The target is coenzyme PQQ synthesis D from Alphaproteobacteria.

Target sequence: MSETAQAPGQGVGQGSGIVPRLPRGVRLKFDETRGQWLLLAPERLVKVDDIAVAILKRCDGVATIEAIVEDLAATFAADRAQIDADVRRLLNELAAKRMVDL

Starting nanobody, numbered sequentially like the target: QVQLQESGGGLVQAGGSLRLSCAASGTIRALNRMGWYRQAPGKERELVASIVGGNYTNYADSVKGRFTISRDNAKNTVYLQMNSLKPEDTAVYYCAVRGSSLFSGDYEYDYWGQGTQVTVSS

Computed backbone of the complex, before any changes:
């Protein structure tokens, strides 16, 4: 007898309904004075690079993680499995900080 | 840990070509930015070219059309093909893997090679 534990925050297969979005009060903003992107939340601010922006702009509450990964793999001409790992790692890190809803 | 080893620098006449290689040890992710930077005497280090994945490239205006960056992810190697070299391209060229400010505890560090000298004589 074994209990199957499901890893929290892990994305699931295509069509499962994992659709990332920015939570209320969290938004991307370009800081024109310093020429950098920021991810703003009520209690914290995170500097982000253009790769993170590319991922986060696709977190629109409509696209599944798998759709986002497929689009990014095509965009960067990169291996889908590697893009999937990086995207999920980023989203899990931000979800732990309450800066992304999964 | 990532360690970077550059090769391919040297002395070349203006108009000539060189190809730089940078082999990385350790784990490099597809979304890590790899690139080449250069520093001439008395100047600040500047981006020459960078690549994310297989095709997301950026070039300094001064090298567009003359330099090409490419990446072989299977070999953890990035290349810089430098054509139509000019004396102002003379510098120490550094390979780098850029960390991401998004990941706490992982990949938050930039890694730099030791540099390779490129000297272009007129």
């Amino acid at each position: 007898m074994s209990e199957t534990a499901q890893a929290p925050g892990q994305g699931v297969g295509q069509g499962s309904g994992i659709v990332p979005r920015l939570p209320r009060g969290v938004r991307l903003k370009f800081d024109e004075t310093r020429g950098q992107w920021l991810l703003l939340a009520p209690e914290r601010l995170v500097k982000v690079d253009d790769i993170a922006v590319a991922i986060l702009k696709r977190c629109d509450g409509v696209a599944t993680i798998e759709a986002i990964v497929e689009d990014l793999a095509a965009t960067f001409a990169a291996d889908r499995a590697q893009i999937d790992a990086d995207v999920r790692r980023l989203l899990n890190e931000l979800a732990a900080k309450r800066m992304v809803d999964l | 840990q990532v360690q970077l080893q550059e090769s391919g620098g040297g002395l070349v006449q203006a108009g000539g070509s060189l190809r730089l290689s940078c082999a990385a040890s350790g784990t490099i992710r597809a979304l890590n930015r790899m690139g080449w930077y250069r520093q001439a005497p008395g100047k600040e280090r500047e981006l020459v070219a960078s690549i994310v994945g297989g095709n997301y490239t950026n070039y300094a205006d001064s090298v567009k059309g003359r330099f090409t960056i490419s990446r072989d992810n299977a070999k953890n190697t990035v290349y810089l093909q430098m054509n139509s070299l000019k004396p102002e391209d003379t510098a120490v060229y550094y390979c780098a893997v850029r960390g991401s400010s998004l990941f706490s505890g992982d990949y938050e560090y930039d890694y730099w090679g030791q540099g390779t000298q490129v000297t272009v004589s007129s």

All structures and binding outcomes here come from computed predictions, not measurements.

Trial 1 puts histidine in place of Gly53 and methionine in place of Asp106. Predicted status: affinity greatly diminished versus the starting template. Gly53, in CDR2, only grazes target Phe76 and Ala78, and Asp106, in CDR3, has no steady contact. The variant has no reliable pose; histidine may crowd the interface, but the mutations cannot be separated.

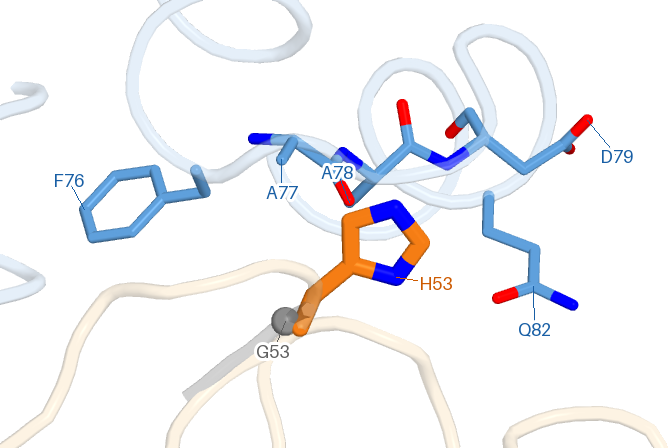
Histidine in place of Gly53, overlaid on the template pose near target Phe76 and Ala78, with the old residue gray, the new orange and the target's blue. Each close-up shows one of several predicted models, with close polar atoms joined by dashes; the text goes by what most predictions agree on, which may be fewer bonds.

Trial 2 has leucine in place of Gly54. Taken alone, this variant may well bind about as tightly as the template. The backbone hydrogen bond to target Phe76 survives, consistent with its needing no particular side chain. Leucine adds packing on target Ala77 while binder Leu102 leaves target Leu90, and the template stays.

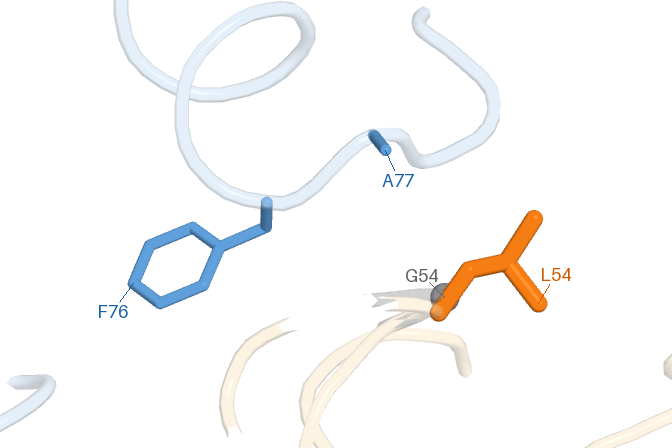
Leucine in place of Gly54, with target Phe76 and Ala77.

Trial 3 uses proline in place of Arg33 and alanine in place of Ser101. The change is predicted to hurt binding badly. Arg33, in CDR1, forms a salt bridge with target Asp50, and Ser101, in CDR3, hydrogen-bonds to the target's Lys47 backbone. Neither new side chain can do the same, and no dependable pose emerges.

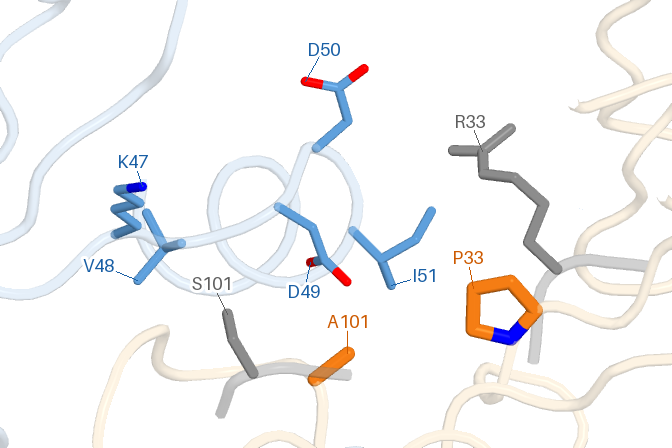
Proline in place of Arg33 and alanine in place of Ser101, with target Lys47 and Asp50.

Trial 4 tests methionine in place of Leu31 and serine in place of Arg33. The modelled binding outcome, against the template, is a large loss. Leu31 rests against target Ile51, Phe76, Ile83 and Asp86. Methionine keeps its hydrophobic character but not its shape, and serine cannot form the salt bridge. With no trustworthy pose, either could be responsible.

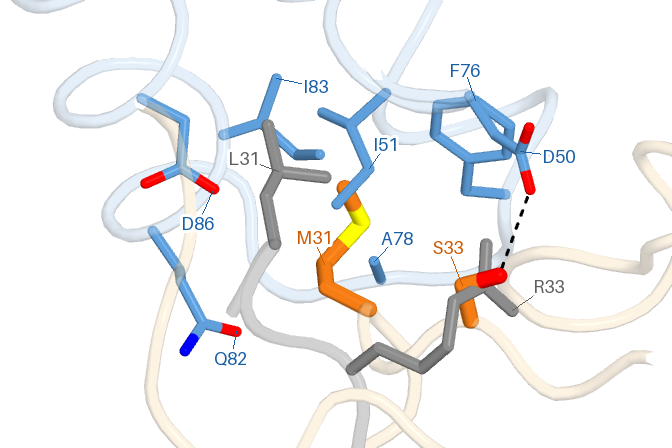
Methionine in place of Leu31 and serine in place of Arg33, with target Asp50, Ile51 and Phe76.

Trial 5 introduces glutamine in place of Leu31 and lysine in place of Val52. Computed for this pair: much weaker binding. Both original residues cover target Ile51 and Phe76. The variant cannot be placed with confidence, plausibly because burying an amide and a charge against this nonpolar patch is costly.

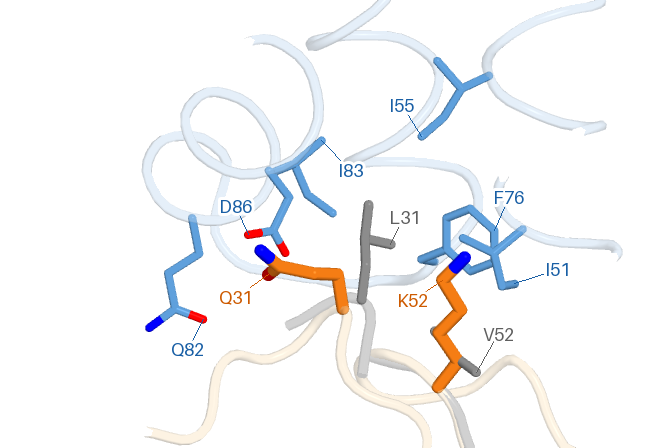
Glutamine in place of Leu31 and lysine in place of Val52, overlaid on the template pose near target Ile51 and Phe76.

Trial 6 has aspartate in place of Ser101 and histidine in place of Ser104. Predicted binding is roughly preserved. The serines' hydrogen bonds to the target's Lys47 backbone and Glu93 disappear; aspartate finds no steady partner, and histidine just brushes Lys47. Those bonds seem to contribute little, and the template stays.

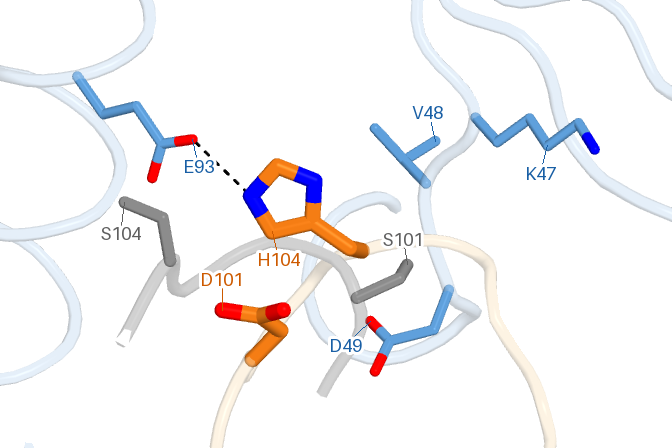
Aspartate in place of Ser101 and histidine in place of Ser104, with target Lys47 and Glu93.

Trial 7 puts tryptophan in place of Ser101 and threonine in place of Phe103. Predicted status: affinity greatly improved over the template. Trp101 lies against target Asp49, Ile51, Asp86, Arg89 and Leu90 and makes a backbone hydrogen bond with Asp49. Thr103 gives up phenylalanine's packing on target Arg89 and Leu90 and pairs with the Lys47 backbone, while binder Leu102 reaches target Glu93 and Leu94. The indole apparently takes over the aromatic role as the loop aligns with the target's strand. Both mutations enter the template and share the credit.

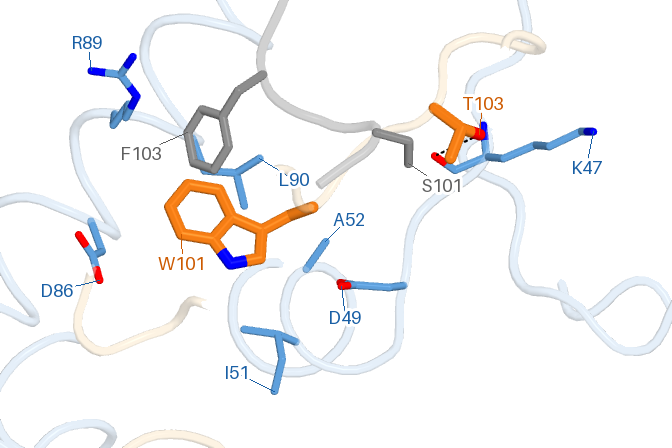
Tryptophan in place of Ser101 and threonine in place of Phe103, with target Lys47, Asp49, Ile51 and Leu90.

Trial 8 uses glutamate in place of Arg29. Taken alone, this variant is expected to bind far less tightly than the template. Arg29, in CDR1, forms a salt bridge with target Asp86 but sits near the like charge of target Arg89. Glutamate reverses this, pairing with Arg89 while pressing on Asp86. Repulsion from Asp86 may be the costlier of the two.

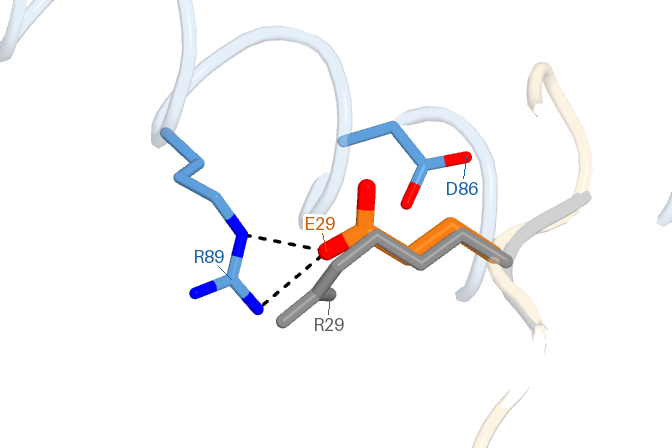
Glutamate in place of Arg29, with target Asp86 and Arg89.

Trial 9 tests serine in place of Arg29. The change is predicted to help binding. Serine hydrogen-bonds to target Asp86 and the Gln82 backbone, and neighboring binder Ala30 gains a backbone hydrogen bond to Gln82 and packing on Ile83. Beside opposite charges, a small neutral hydroxyl probably does well because it repels neither. Ser29 joins the template.

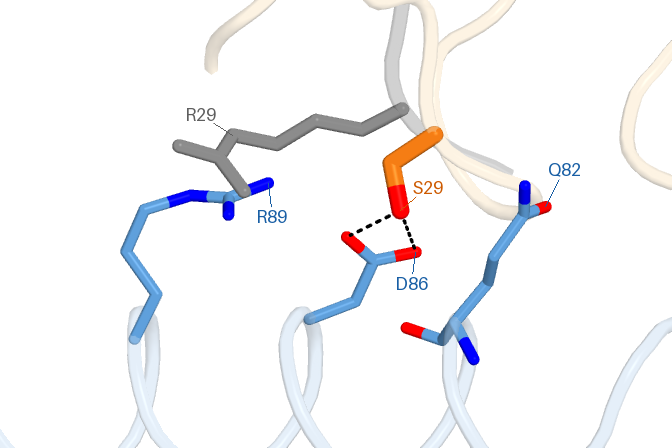
Serine in place of Arg29, with target Gln82, Asp86 and Arg89.

Trial 10 introduces threonine in place of Asn32 and isoleucine in place of Tyr56. The modelled binding outcome is a heavy loss against the template. Asn32 only skims target Asp86 and Arg89, and threonine makes no steady contact. Tyr56 hydrogen-bonds to target Asp50 and covers Asp50, Ile51 and Phe76, whereas isoleucine keeps only Phe76. Losing the ring and hydroxyl is the likelier cause, though it is not isolated.

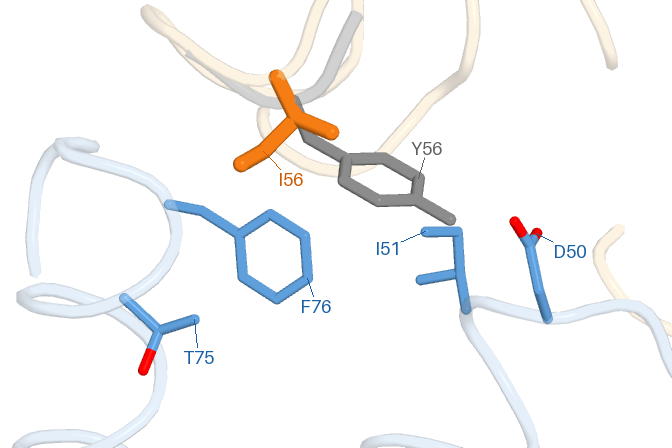
Isoleucine in place of Tyr56, with target Asp50, Ile51 and Phe76.

Trial 11 has phenylalanine in place of Trp101. Computed for this mutation: weaker binding. The backbone hydrogen bond to target Asp49 remains, as does packing on Ile51, Ala52, Asp86 and Leu90, but the smaller ring no longer covers Asp49 or Arg89. The site appears to reward the indole's full breadth.

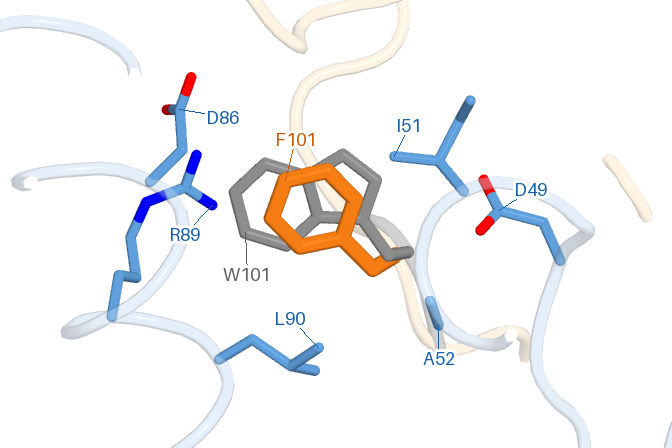
Phenylalanine in place of Trp101, with target Asp49, Ile51, Arg89 and Leu90.

Trial 12 puts aspartate in place of Trp101. Predicted binding is sharply diminished. All the ring's packing goes, the carboxylate lies near target Glu93, and binder Leu102 loses target Val46, Glu93 and Leu94. Since aspartate was tolerated when replacing serine in trial 6, the missing ring probably matters more than the added charge.

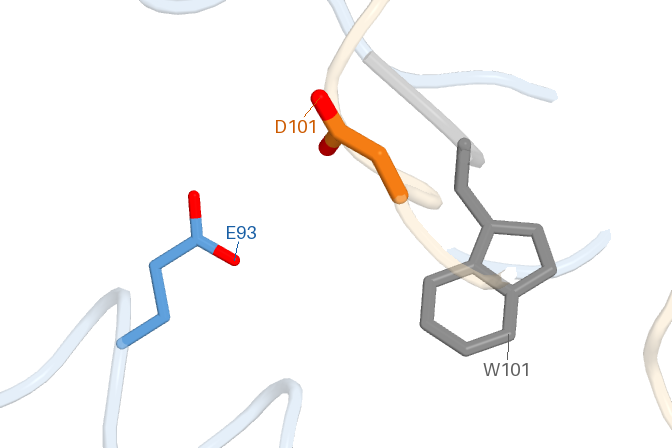
Aspartate in place of Trp101, with target Glu93.

Trial 13 uses lysine in place of Arg33. Predicted status: affinity much diminished versus the template. Lysine keeps the salt bridge with target Asp50, although binder Tyr56 stops packing on Asp50 and binder Ala30 loses its bond to target Gln82. These small changes hardly explain so large a drop; arginine's reach and flat, multiply hydrogen-bonding tip may matter beyond its charge.

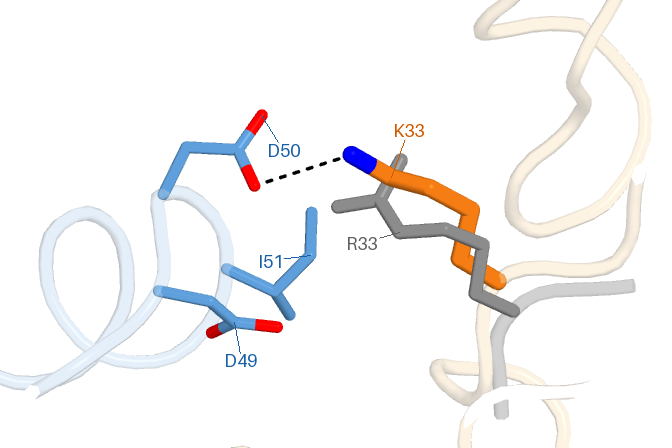
Lysine in place of Arg33, with target Asp49 and Asp50.

Trial 14 tests asparagine in place of Ala30. Taken alone, this variant is expected to bind much less tightly than the template. Alanine nestles against target Gln82 and Ile83, its backbone bonding to Gln82 and Asp86. Asparagine touches target Ala78 and bonds to the Asp79 backbone, but loses Ile83 and both original bonds. The larger side chain probably keeps CDR1 from seating on the helix.

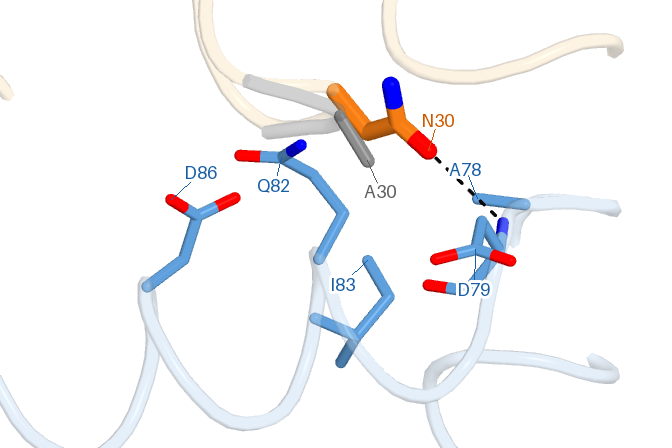
Asparagine in place of Ala30, with target Ala78, Asp79, Gln82 and Asp86.

Trial 15 introduces phenylalanine in place of Trp101 and aspartate in place of Tyr107. The change is predicted to hurt binding. The smaller ring loses packing on target Asp49, Ala52 and Arg89, and Asp107 drops tyrosine's contact with Asp49. The outcome resembles trial 11, so phenylalanine could account for it.

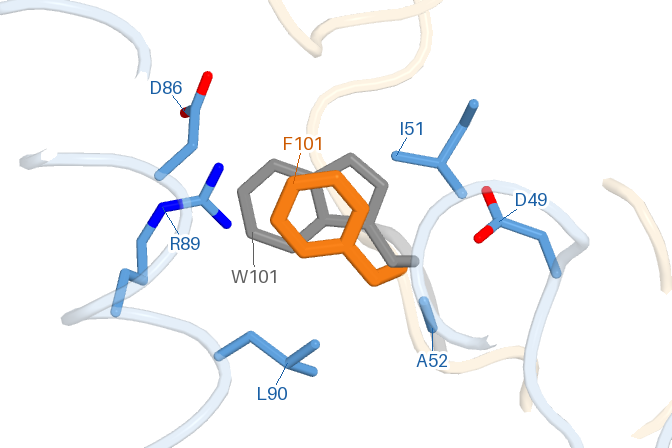
Phenylalanine in place of Trp101, with target Asp49, Ala52 and Arg89.

Trial 16 has lysine in place of Gly99 and aspartate in place of Tyr107. The modelled binding outcome, against the template, is a gain. Neither glycine nor lysine steadily touches the target, and aspartate again gives up the packing on target Asp49, so the contacts do not explain it. An effect on CDR3's shape is possible. Both mutations are carried forward.

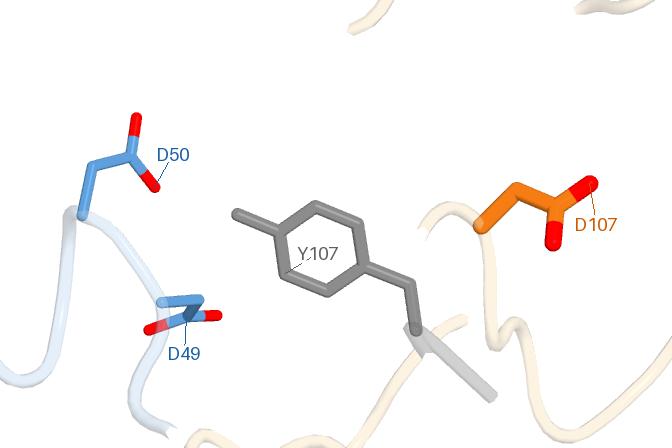
Aspartate in place of Tyr107, with target Asp49 and Asp50.

Trial 17 puts valine in place of Gly53 and glutamine in place of Leu102. Computed for this pair: far weaker binding. Valine presses on target Phe76, Ala78 and Ile83, where glycine made only glancing contact. Leucine's hold on target Val46, Val48, Leu90, Glu93 and Leu94 gives way to glutamine's packing and backbone bond with Lys47, and the pose shifts. Crowding, the lost hydrophobic anchor or both may be responsible.

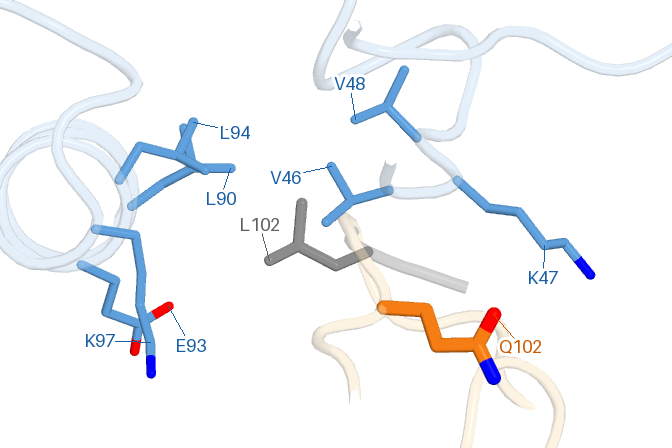
Glutamine in place of Leu102, with target Val46, Lys47, Val48, Leu90 and Leu94.

Trial 18 uses glutamate in place of Leu31 and arginine in place of Leu102. Predicted binding is severely diminished. The nanobody adopts a different pose, with glutamate forming a salt bridge to target Arg58 and arginine scarcely reaching target Ile51. Both leucines' packing is gone, suggesting that charges are poorly suited to these largely nonpolar sites.

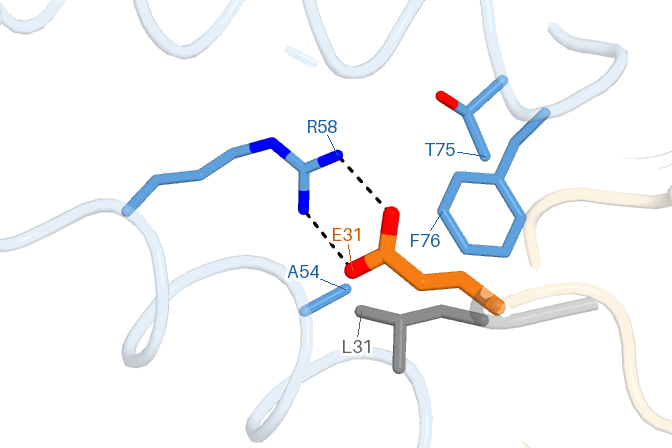
Glutamate in place of Leu31, with target Arg58 and Phe76.

The best design is the trial 16 template, carrying Ser29, Lys99, Trp101, Thr103 and Asp107. It is predicted to bind far better than the start, with a confidently modelled interface.

Final sequence: QVQLQESGGGLVQAGGSLRLSCAASGTISALNRMGWYRQAPGKERELVASIVGGNYTNYADSVKGRFTISRDNAKNTVYLQMNSLKPEDTAVYYCAVRKSWLTSGDDEYDYWGQGTQVTVSS

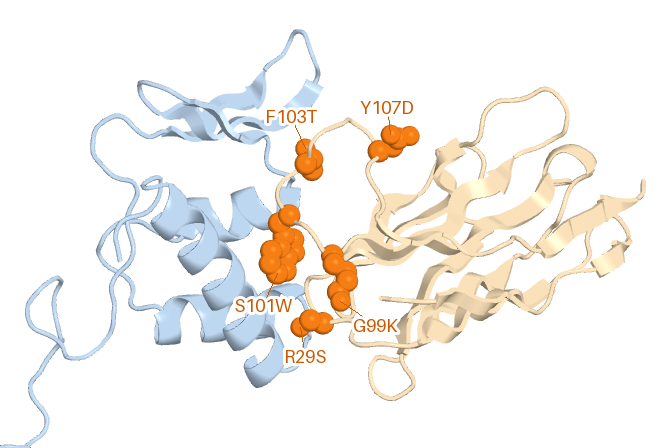
The final complex, with the target pale blue, the binder pale orange and side chains differing from the start as orange spheres.

The predictions favor hydrophobic cover over the target's nonpolar surface: binder Leu31, Val52 and Tyr56 on Ile51 and Phe76, a broad Trp101 between Ile51 and Leu90, and Leu102 against Val46, Val48, Leu90 and Leu94. Around this core, they favor arginine at binder position 33 for target Asp49 and Asp50, Tyr56's hydrogen bond to Asp50, and small, neutral Ser29 and Ala30 against target Gln82 and Asp86. Backbone hydrogen bonds tie binder positions 54, 101 and 103 to target Phe76, Asp49 and Lys47.

They disfavor glutamate at binder position 29, asparagine at 30, even the conservative lysine at 33, and smaller side chains at 101. On the evidence of paired mutations only, they also disfavor bulk at 53, isoleucine at 56, and polar or charged residues at 31, 52 and 102.